Researcher: The target is Orphan protein from Pseudoalteromonas tunicata, perhaps only one domain of it. The site is awkward: a helix shows lysines, asparagines and threonines around a few greasy side chains, and beside it run strands carrying arginine, tyrosine and histidine. A binder has to cover the greasy patches without leaving polar groups unpaired, and it has to live with a good deal of positive charge. What can a nanobody offer such a surface?

Modeller: That is what the mutations probe, one candidate at a time, each built on the best design so far. Structures and binding effects here are all inferred by computation; none has been observed in an experiment.

Researcher: These are the two chains, each numbered straight along the sequence shown, not by an antibody scheme.
Target: MKKTDKKMNTAVIKQLNALCDELTFTLTGFRYVSHTLEAKSTQYAITVLLYFDTPENKDAAQLKKGEIVALIQSLLLPTGLTVNEKEIKWLIE
Starting nanobody: QVQLVESGGGLVQAGGSLRLSCAASESISSFFAMGWFRQAPGPEREFVATIFDDGNATYYRNSVKGRFTISRDNAKNTVYLQMNNMKPEDTAVYYCAASRSLRSIPRPGFAYWGQGTQVTVSS

Structure prediction before any mutation:
């Protein structure tokens, strides 16, 4: 793996840990965050994975989707990555 | 063929501590990510913690943050899970796992797994 890929991944993890702290405070049943990062020729493709304990709590969190997407976009801004709804997965552990 | 071997499991009283070790048959610097998962009675292994190859980037399950610490020692080809202030809910078989790929950081992308070590926390 390239050194630049590792630096980008470390930067993403830092910002997603901040996300995790916020969502733990605000979302019932939120368990953890993870991500995937795929190096493309000139940029990265990211997926943000949000894990919940039950389908009910996941569905309730998705009622706040707009706020959560905006928070993710704000937190990842220093990385230069673009994240929209399609890059966010809402999962049951 | 990569082998991961967990050790350090056992019986501990609530509030106690254990340290798990995961010894790899090859250099752990070859893995992008290593982690711990656990399985209590129930259908699926649950995520506990991940450490990345820079040694500082980590993810934790919310319920273990502040109590558990994942770490790695490249010279010993070993990843550790220090478990403090243990609770009955931490009772499970703990599995070490490893990934070579950025694209496969979530649970399905860990291709290498140990056989597990039992941890039991009595109340």
């Amino acid at each position: 793996m390239k050194k630049t890929d590792k630096k980008m991944n470390t930067a993403v993890i830092k910002q997603l840990n901040a996300l995790c702290d916020e969502l733990t405070f605000t979302l019932t049943g939120f368990r953890y965050v993870s991500h995937t990062l795929e190096a493309k020729s000139t940029q990265y493709a990211i997926t943000v994975l949000l894990y919940f304990d039950t389908p009910e709590n996941k569905d309730a969190a998705q009622l706040k989707k707009g706020e959560i997407v905006a928070l993710i976009q704000s937190l990842l801004l220093p990385t230069g990555l673009t994240v929209n709804e399609k890059e966010i997965k809402w999962l049951i552990e | 063929q990569v082998q991961l071997v967990e050790s350090g499991g056992g019986l501990v009283q609530a509030g106690g501590s254990l340290r798990l070790s995961c010894a790899a048959s090859e250099s752990i610097s070859s893995f992008f990510a290593m982690g711990w998962f656990r399985q209590a009675p129930g259908p699926e292994r649950e995520f506990v913690a991940t450490i990345f190859d820079d040694g500082n980037a980590t993810y934790y399950r919310n319920s273990v943050k502040g109590r558990f610490t994942i770490s790695r020692d490249n010279a010993k080809n070993t990843v550790y899970l220090q478990m403090n202030n243990m609770k009955p809910e931490d009772t499970a078989v703990y599995y070490c796992a490893a990934s070579r790929s950025l694209r496969s950081i979530p649970r399905p992308g860990f291709a290498y797994w140990g056989q597990g070590t039992q941890v039991t926390v009595s109340s």

Researcher: The starting nanobody is the first parent sequence. In its CDR2, Asp54 hydrogen-bonds to the target's Thr10, near Lys6. Does Asp54Glu impair binding to the target?

Modeller: No, the predictions say it improves binding, so Glu54 enters the parent sequence. The modelled Glu54 gives up the bond to Thr10 and lies against Lys6 instead. The negative charge is kept on a longer side chain, which probably suits a lysine neighbour.

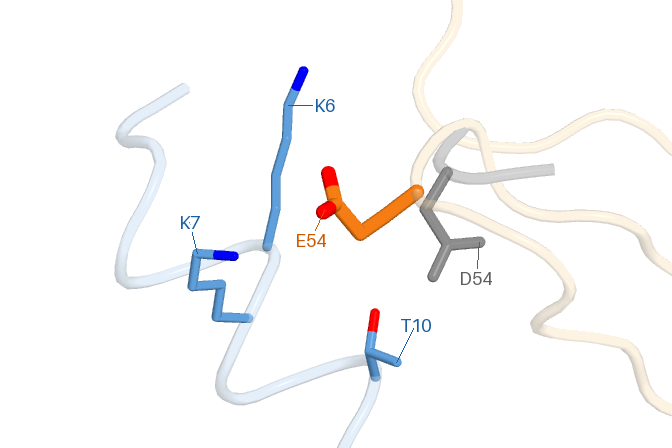
Close-up of Asp54Glu, with the old side chain in gray, the new one in orange and the target's Lys6, Lys7 and Thr10 in blue. The close-ups each come from a single predicted structure, whose polar contacts are dashed; the text goes by what most predictions agree on, which may be fewer bonds.

Researcher: Tyr59, at the end of CDR2, touches the target's Ile13, Leu16, Asn17, Val33, Ser34 and His35, and hydrogen-bonds to His35. Does the Tyr59Pro variant outperform the parent sequence at binding?

Modeller: No, it is predicted to underperform by a wide margin, and the parent sequence stays. The model finds no placement it can trust, so there are no new contacts to read. Proline has neither the aromatic ring nor the hydroxyl, which likely leaves both the greasy contacts and His35 unserved.

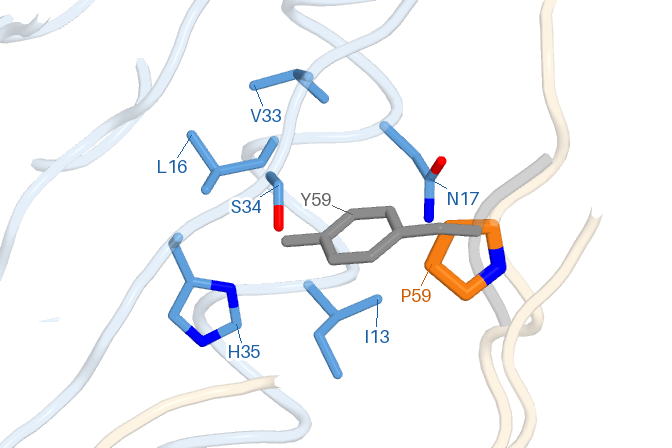
Close-up of Tyr59Pro, laid onto the earlier design's pose, with the target's Ile13, Leu16, Asn17, Val33, Ser34 and His35.

Researcher: Phe52, also in CDR2, sits against the target's Ile13. Would Phe52Leu hurt the binder's grip on the target?

Modeller: Yes, the expected loss is large, and the mutation is dropped. Again no reliable pose emerges. Leucine is still greasy but smaller and not aromatic, so the flat ring may matter here. That is a tentative reading, because one contact hardly accounts for so big a fall.

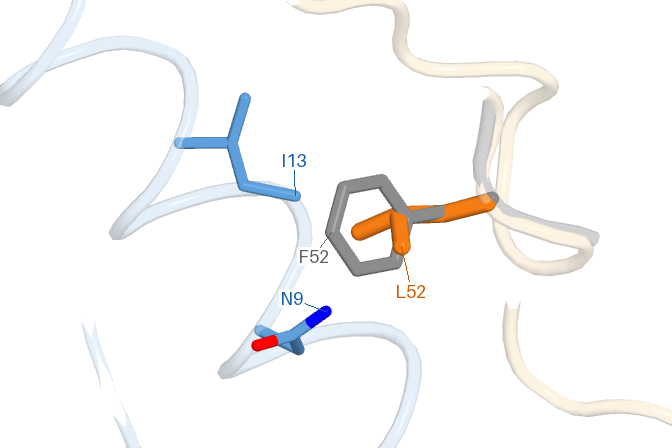
Close-up of Phe52Leu, laid onto the earlier design's pose, with the target's Asn9 and Ile13.

Researcher: Now three mutations together: Phe32Gly, Tyr59Asp and Ser104Ala. Phe32 in CDR1 covers the target's Met1 and Asn9, Tyr59 has the broad contacts already described, and Ser104 in CDR3 has no steady contact. Does the combination impair binding?

Modeller: Yes, severely, by prediction, and the parent sequence is unchanged. The modelled complex has no dependable arrangement. Two aromatic side chains vanish at once, one replaced by nothing and the other by a charge, which probably strips away much of the greasy contact. The candidate can't say which mutation does the most harm.

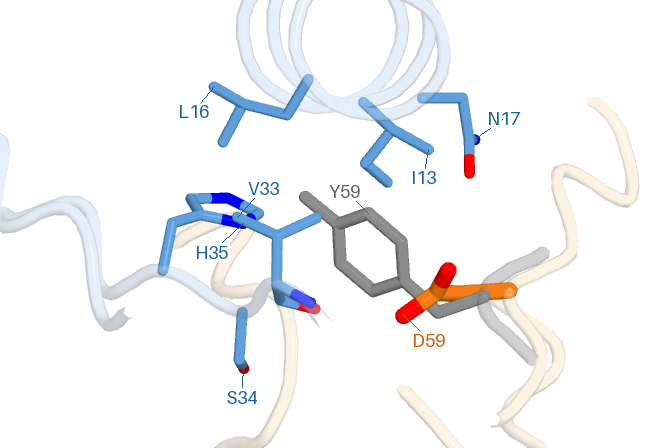
Close-up of Tyr59Asp from this candidate, laid onto the earlier design's pose, with the target's Ile13, Leu16, Asn17, Val33, Ser34 and His35.

Researcher: Back to Tyr59 alone, with the same neighbours on the target. Arginine is long and can hydrogen-bond. Does the Tyr59Arg variant outperform the parent sequence?

Modeller: No, it is predicted to fall far short, so tyrosine stays. No trustworthy pose comes out. Length and hydrogen-bonding capacity don't seem to be enough; a positive charge is probably a poor thing to put against Ile13, Leu16 and Val33.

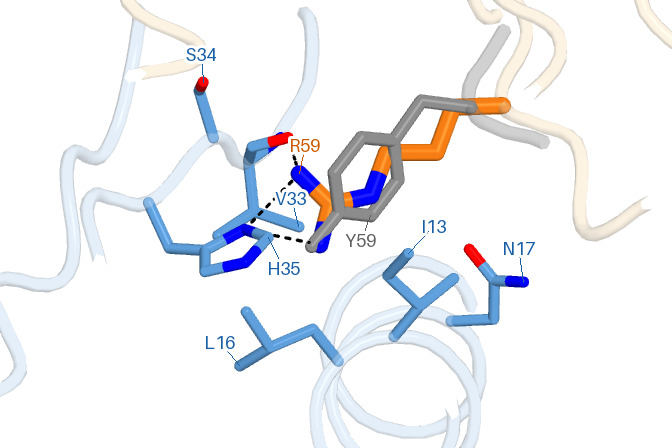
Close-up of Tyr59Arg, with the target's Ile13, Leu16, Asn17, Val33, Ser34 and His35.

Researcher: Thr58, next door, reaches the target only through its backbone, which hydrogen-bonds to Asn17. Would Thr58Gly weaken the binder's grip?

Modeller: Yes, the model expects a much weaker grip, and the mutation is not kept. Yet Gly58 still makes the backbone bond to Asn17. What disappears is a backbone hydrogen bond between the binder's Phe47 and the target's Glu93. The contacts explain little of so large a drop; glycine's extra flexibility may loosen this stretch of the binder.

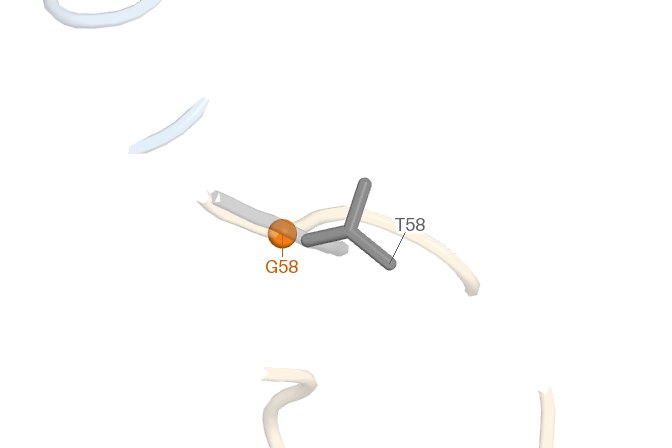
Close-up of Thr58Gly, where no target residue is close enough to be drawn.

Researcher: Another set of three: Tyr59Ile, Arg100Gln and Arg103Thr. Tyr59 keeps its usual neighbours. In CDR3, Arg100 has no steady contact, and Arg103 only grazes the target's Thr36 and Glu38. Is binding impaired?

Modeller: Yes, predicted binding is worse, and the parent sequence stands. Ile59 reaches only Ile13, Gln100 still touches nothing steadily, and Thr103 rests on Glu38. Isoleucine is greasy but can't hydrogen-bond to His35, so the narrower contact at 59 is a plausible cause, though the three changes aren't separated.

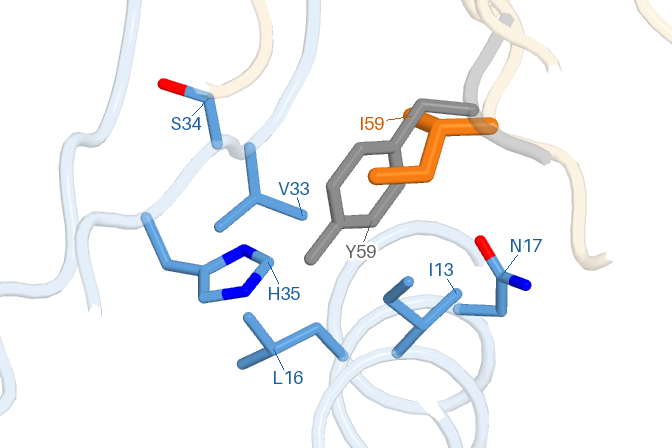
Close-up of Tyr59Ile, with the target's Ile13, Leu16, Asn17, Val33, Ser34 and His35.

Researcher: Glu54, carried forward earlier, lies against the target's Lys6. Does a Glu54Lys variant outperform the parent sequence?

Modeller: No, it is predicted to do far worse, and Glu54 remains. The model can't place the complex with confidence. Swapping negative for positive beside Lys6 most likely turns attraction into repulsion.

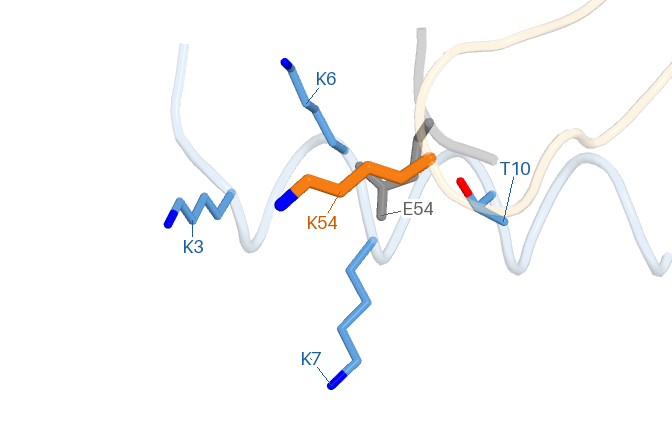
Close-up of Glu54Lys, with the target's Lys3, Lys6, Lys7 and Thr10.

Researcher: Take Arg103 by itself, with its glancing contact to the target's Thr36 and Glu38. Would Arg103Asn hurt the grip?

Modeller: No, binding is predicted to hold about steady. With no gain, the parent sequence keeps Arg103. Asn103 makes equally slight contact, now with Thr36 and Leu37. The arginine seems to have had little to lose.

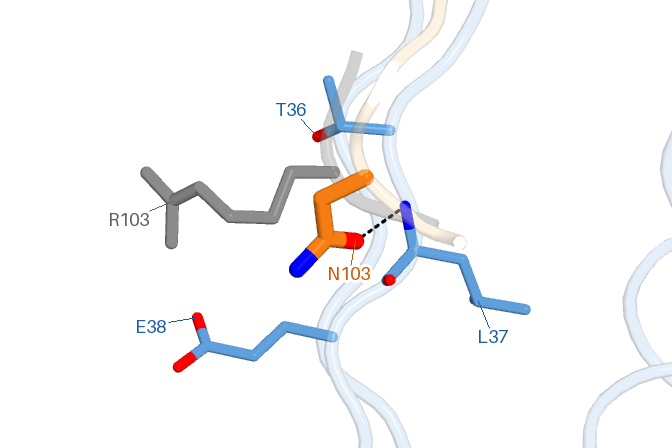
Close-up of Arg103Asn, with the target's Thr36, Leu37 and Glu38.

Researcher: Tyr59 once more, touching Ile13, Leu16, Asn17, Val33, Ser34 and His35 on the target. Serine keeps a hydroxyl but drops the ring. Does Tyr59Ser impair binding?

Modeller: Yes, heavily, according to the model, and Tyr59 stays. No convincing pose is found. A hydroxyl on so small a side chain probably can't make up for the missing aromatic surface.

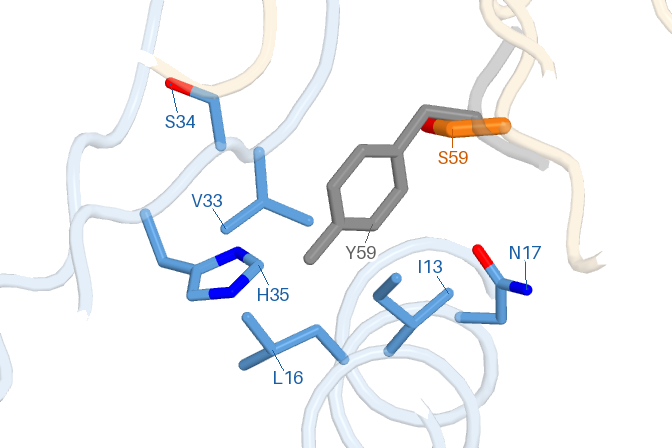
Close-up of Tyr59Ser, with the target's Ile13, Leu16, Asn17, Val33, Ser34 and His35.

Researcher: At 103, histidine would put a ring where Arg103 skims Thr36 and Glu38. Does the Arg103His variant outperform the parent sequence?

Modeller: No, the two are predicted to perform about alike, so the parent sequence is kept. His103 settles against Glu38, a little more contact than before, with no visible benefit. As with asparagine, the position looks tolerant.

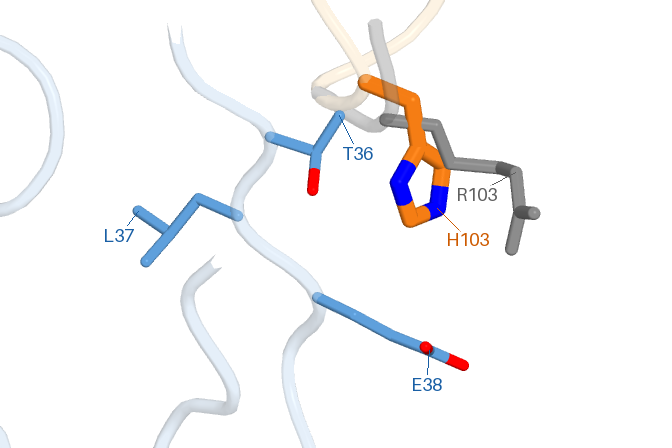
Close-up of Arg103His, with the target's Thr36, Leu37 and Glu38.

Researcher: Three mutations together again: Gly55Glu, Leu102Phe and Arg103Pro. Gly55 in CDR2 has no steady contact. Leu102 in CDR3 covers the target's Met1, Asn9 and Leu37 and shares a backbone hydrogen bond with Leu37. Arg103 is as before. Would this variant hurt the grip?

Modeller: No, it is predicted to improve it, and all three mutations join the parent sequence. Glu55 now touches Thr10, Phe102 covers Met1, Asp5, Asn9 and Leu37, and Pro103 lies on Thr36 and Leu37. The backbone bond at 102 is no longer seen. Broader contact, some of it greasy, may be the reason, but the credit can't be divided.

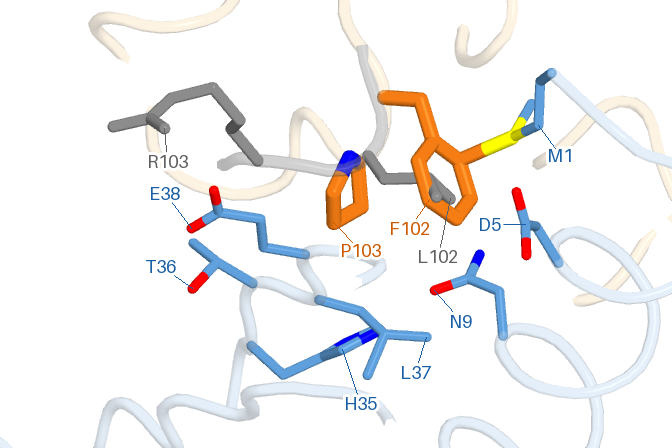
Close-up of Leu102Phe and Arg103Pro, with the target's Met1, Asp5, Asn9, His35, Thr36, Leu37 and Glu38.

Researcher: Ala57 in CDR2 sits on the target's Ile13. Threonine is slightly larger and more polar. Does Ala57Thr impair binding?

Modeller: Yes, binding is predicted to be worse, so alanine stays. The contacts alone would suggest otherwise: Thr57 touches Thr10, Ile13 and Lys14, and the binder's Glu55 gains a salt bridge with Lys14. They don't explain the loss, though added bulk in a close-fitting spot is a possibility.

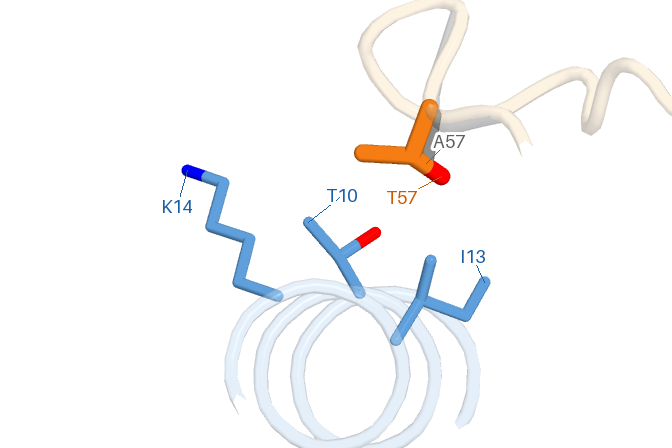
Close-up of Ala57Thr, with the target's Thr10, Ile13 and Lys14.

Researcher: And a far bigger change at the same place, where Ala57 meets Ile13: does the Ala57Arg variant outperform the parent sequence?

Modeller: No, it is predicted to underperform badly, and Ala57 is retained. The model offers no pose worth relying on. A long, positively charged side chain near Ile13 and Lys14 is probably unwelcome for both its size and its charge.

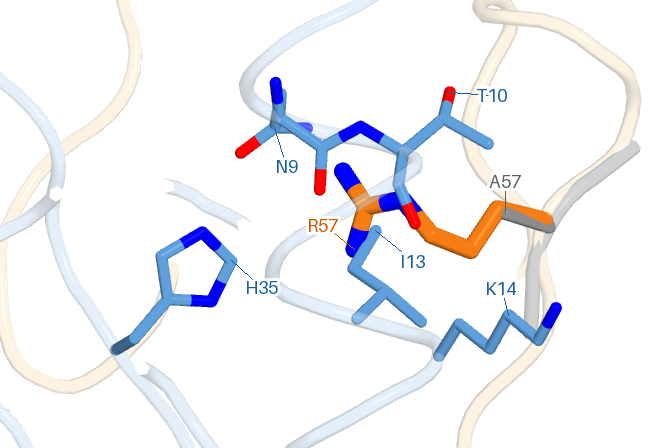
Close-up of Ala57Arg, laid onto the earlier design's pose, with the target's Asn9, Thr10, Ile13, Lys14 and His35.

Researcher: Next, Phe32Tyr, Phe52Ile and Thr58Arg together. In the current parent sequence Phe32 touches Met1, Phe52 touches Ile13, and Thr58 has its backbone bond to Asn17. Would this combination hurt the grip?

Modeller: Yes, the model expects weaker binding, and none of the three is adopted. Tyr32 reaches Met1 and Lys6 and hydrogen-bonds to Asn9, Ile52 still meets Ile13, and Arg58 keeps the backbone bond. Phe47 loses its bond to Glu93, while contacts in CDR3 shift both ways. The tally doesn't explain the result, and no single mutation can be blamed.

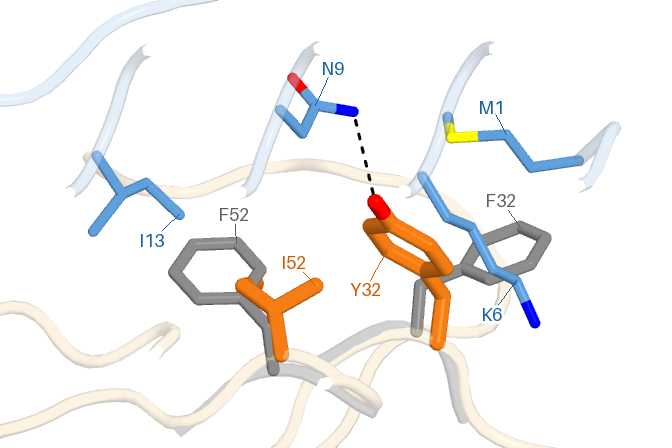
Close-up of Phe32Tyr and Phe52Ile, with the target's Met1, Lys6, Asn9 and Ile13.

Researcher: Thr58 alone, then, whose side chain has no listed contact and whose backbone bonds to Asn17. Does Thr58Ala impair binding?

Modeller: No, it is predicted to improve binding, and Ala58 enters the parent sequence. The backbone bond to Asn17 survives. Ala57 now also touches Thr10, and Phe102 reaches His35 and Thr36 while leaving Asp5. Phe47 loses its bond to Glu93, and Asn62 one to the backbone of Arg31. A small side chain seems to suit this spot, perhaps without the looseness of glycine.

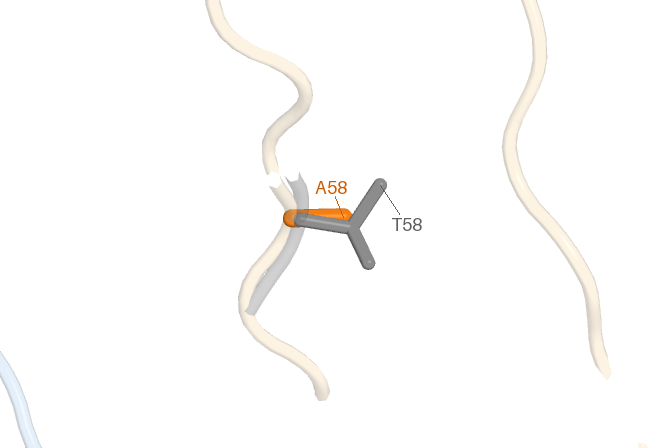
Close-up of Thr58Ala, where no target residue is close enough to be drawn.

Researcher: Which design stands as the overall best?

Modeller: The one with Asp54Glu, Gly55Glu, Thr58Ala, Leu102Phe and Arg103Pro. It is predicted to bind far better than the starting nanobody, with a confidently modelled interface.
Best design: QVQLVESGGGLVQAGGSLRLSCAASESISSFFAMGWFRQAPGPEREFVATIFDEENAAYYRNSVKGRFTISRDNAKNTVYLQMNNMKPEDTAVYYCAASRSFPSIPRPGFAYWGQGTQVTVSS

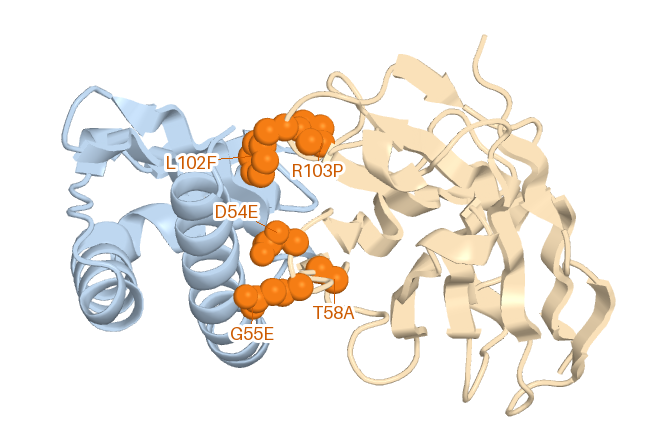
The whole final complex, with the target in pale blue, the binder in pale orange and the side chains that differ from the start as orange spheres.

Researcher: So what does this target want from a binder?

Modeller: The predictions favor an aromatic core in CDR2. Position 59 wants tyrosine, a ring for Ile13, Leu16 and Val33 plus a hydrogen bond to His35; proline, arginine and serine each fail there alone, while isoleucine and aspartate appear only in losing combinations. Position 52 favors phenylalanine against Ile13, since leucine alone does far worse.

Around that core, charge and size matter. Position 54 wants a negative side chain for Lys6, glutamate rather than aspartate, and never lysine. Position 57 should stay alanine, as threonine and especially arginine cost binding. Position 58 also favors alanine, over threonine and far over glycine, with its backbone holding Asn17.

In CDR3, position 103 tolerates asparagine or histidine in place of arginine. Proline there, phenylalanine at 102 and glutamate at 55 are favored only as a set. Phe32 is best left alone, though its replacements were only tried in company. Asn62, Arg61 and Lys65 make polar or charged contacts with Thr24, Glu93 and Asp21 that look worth keeping, but no mutation tests them.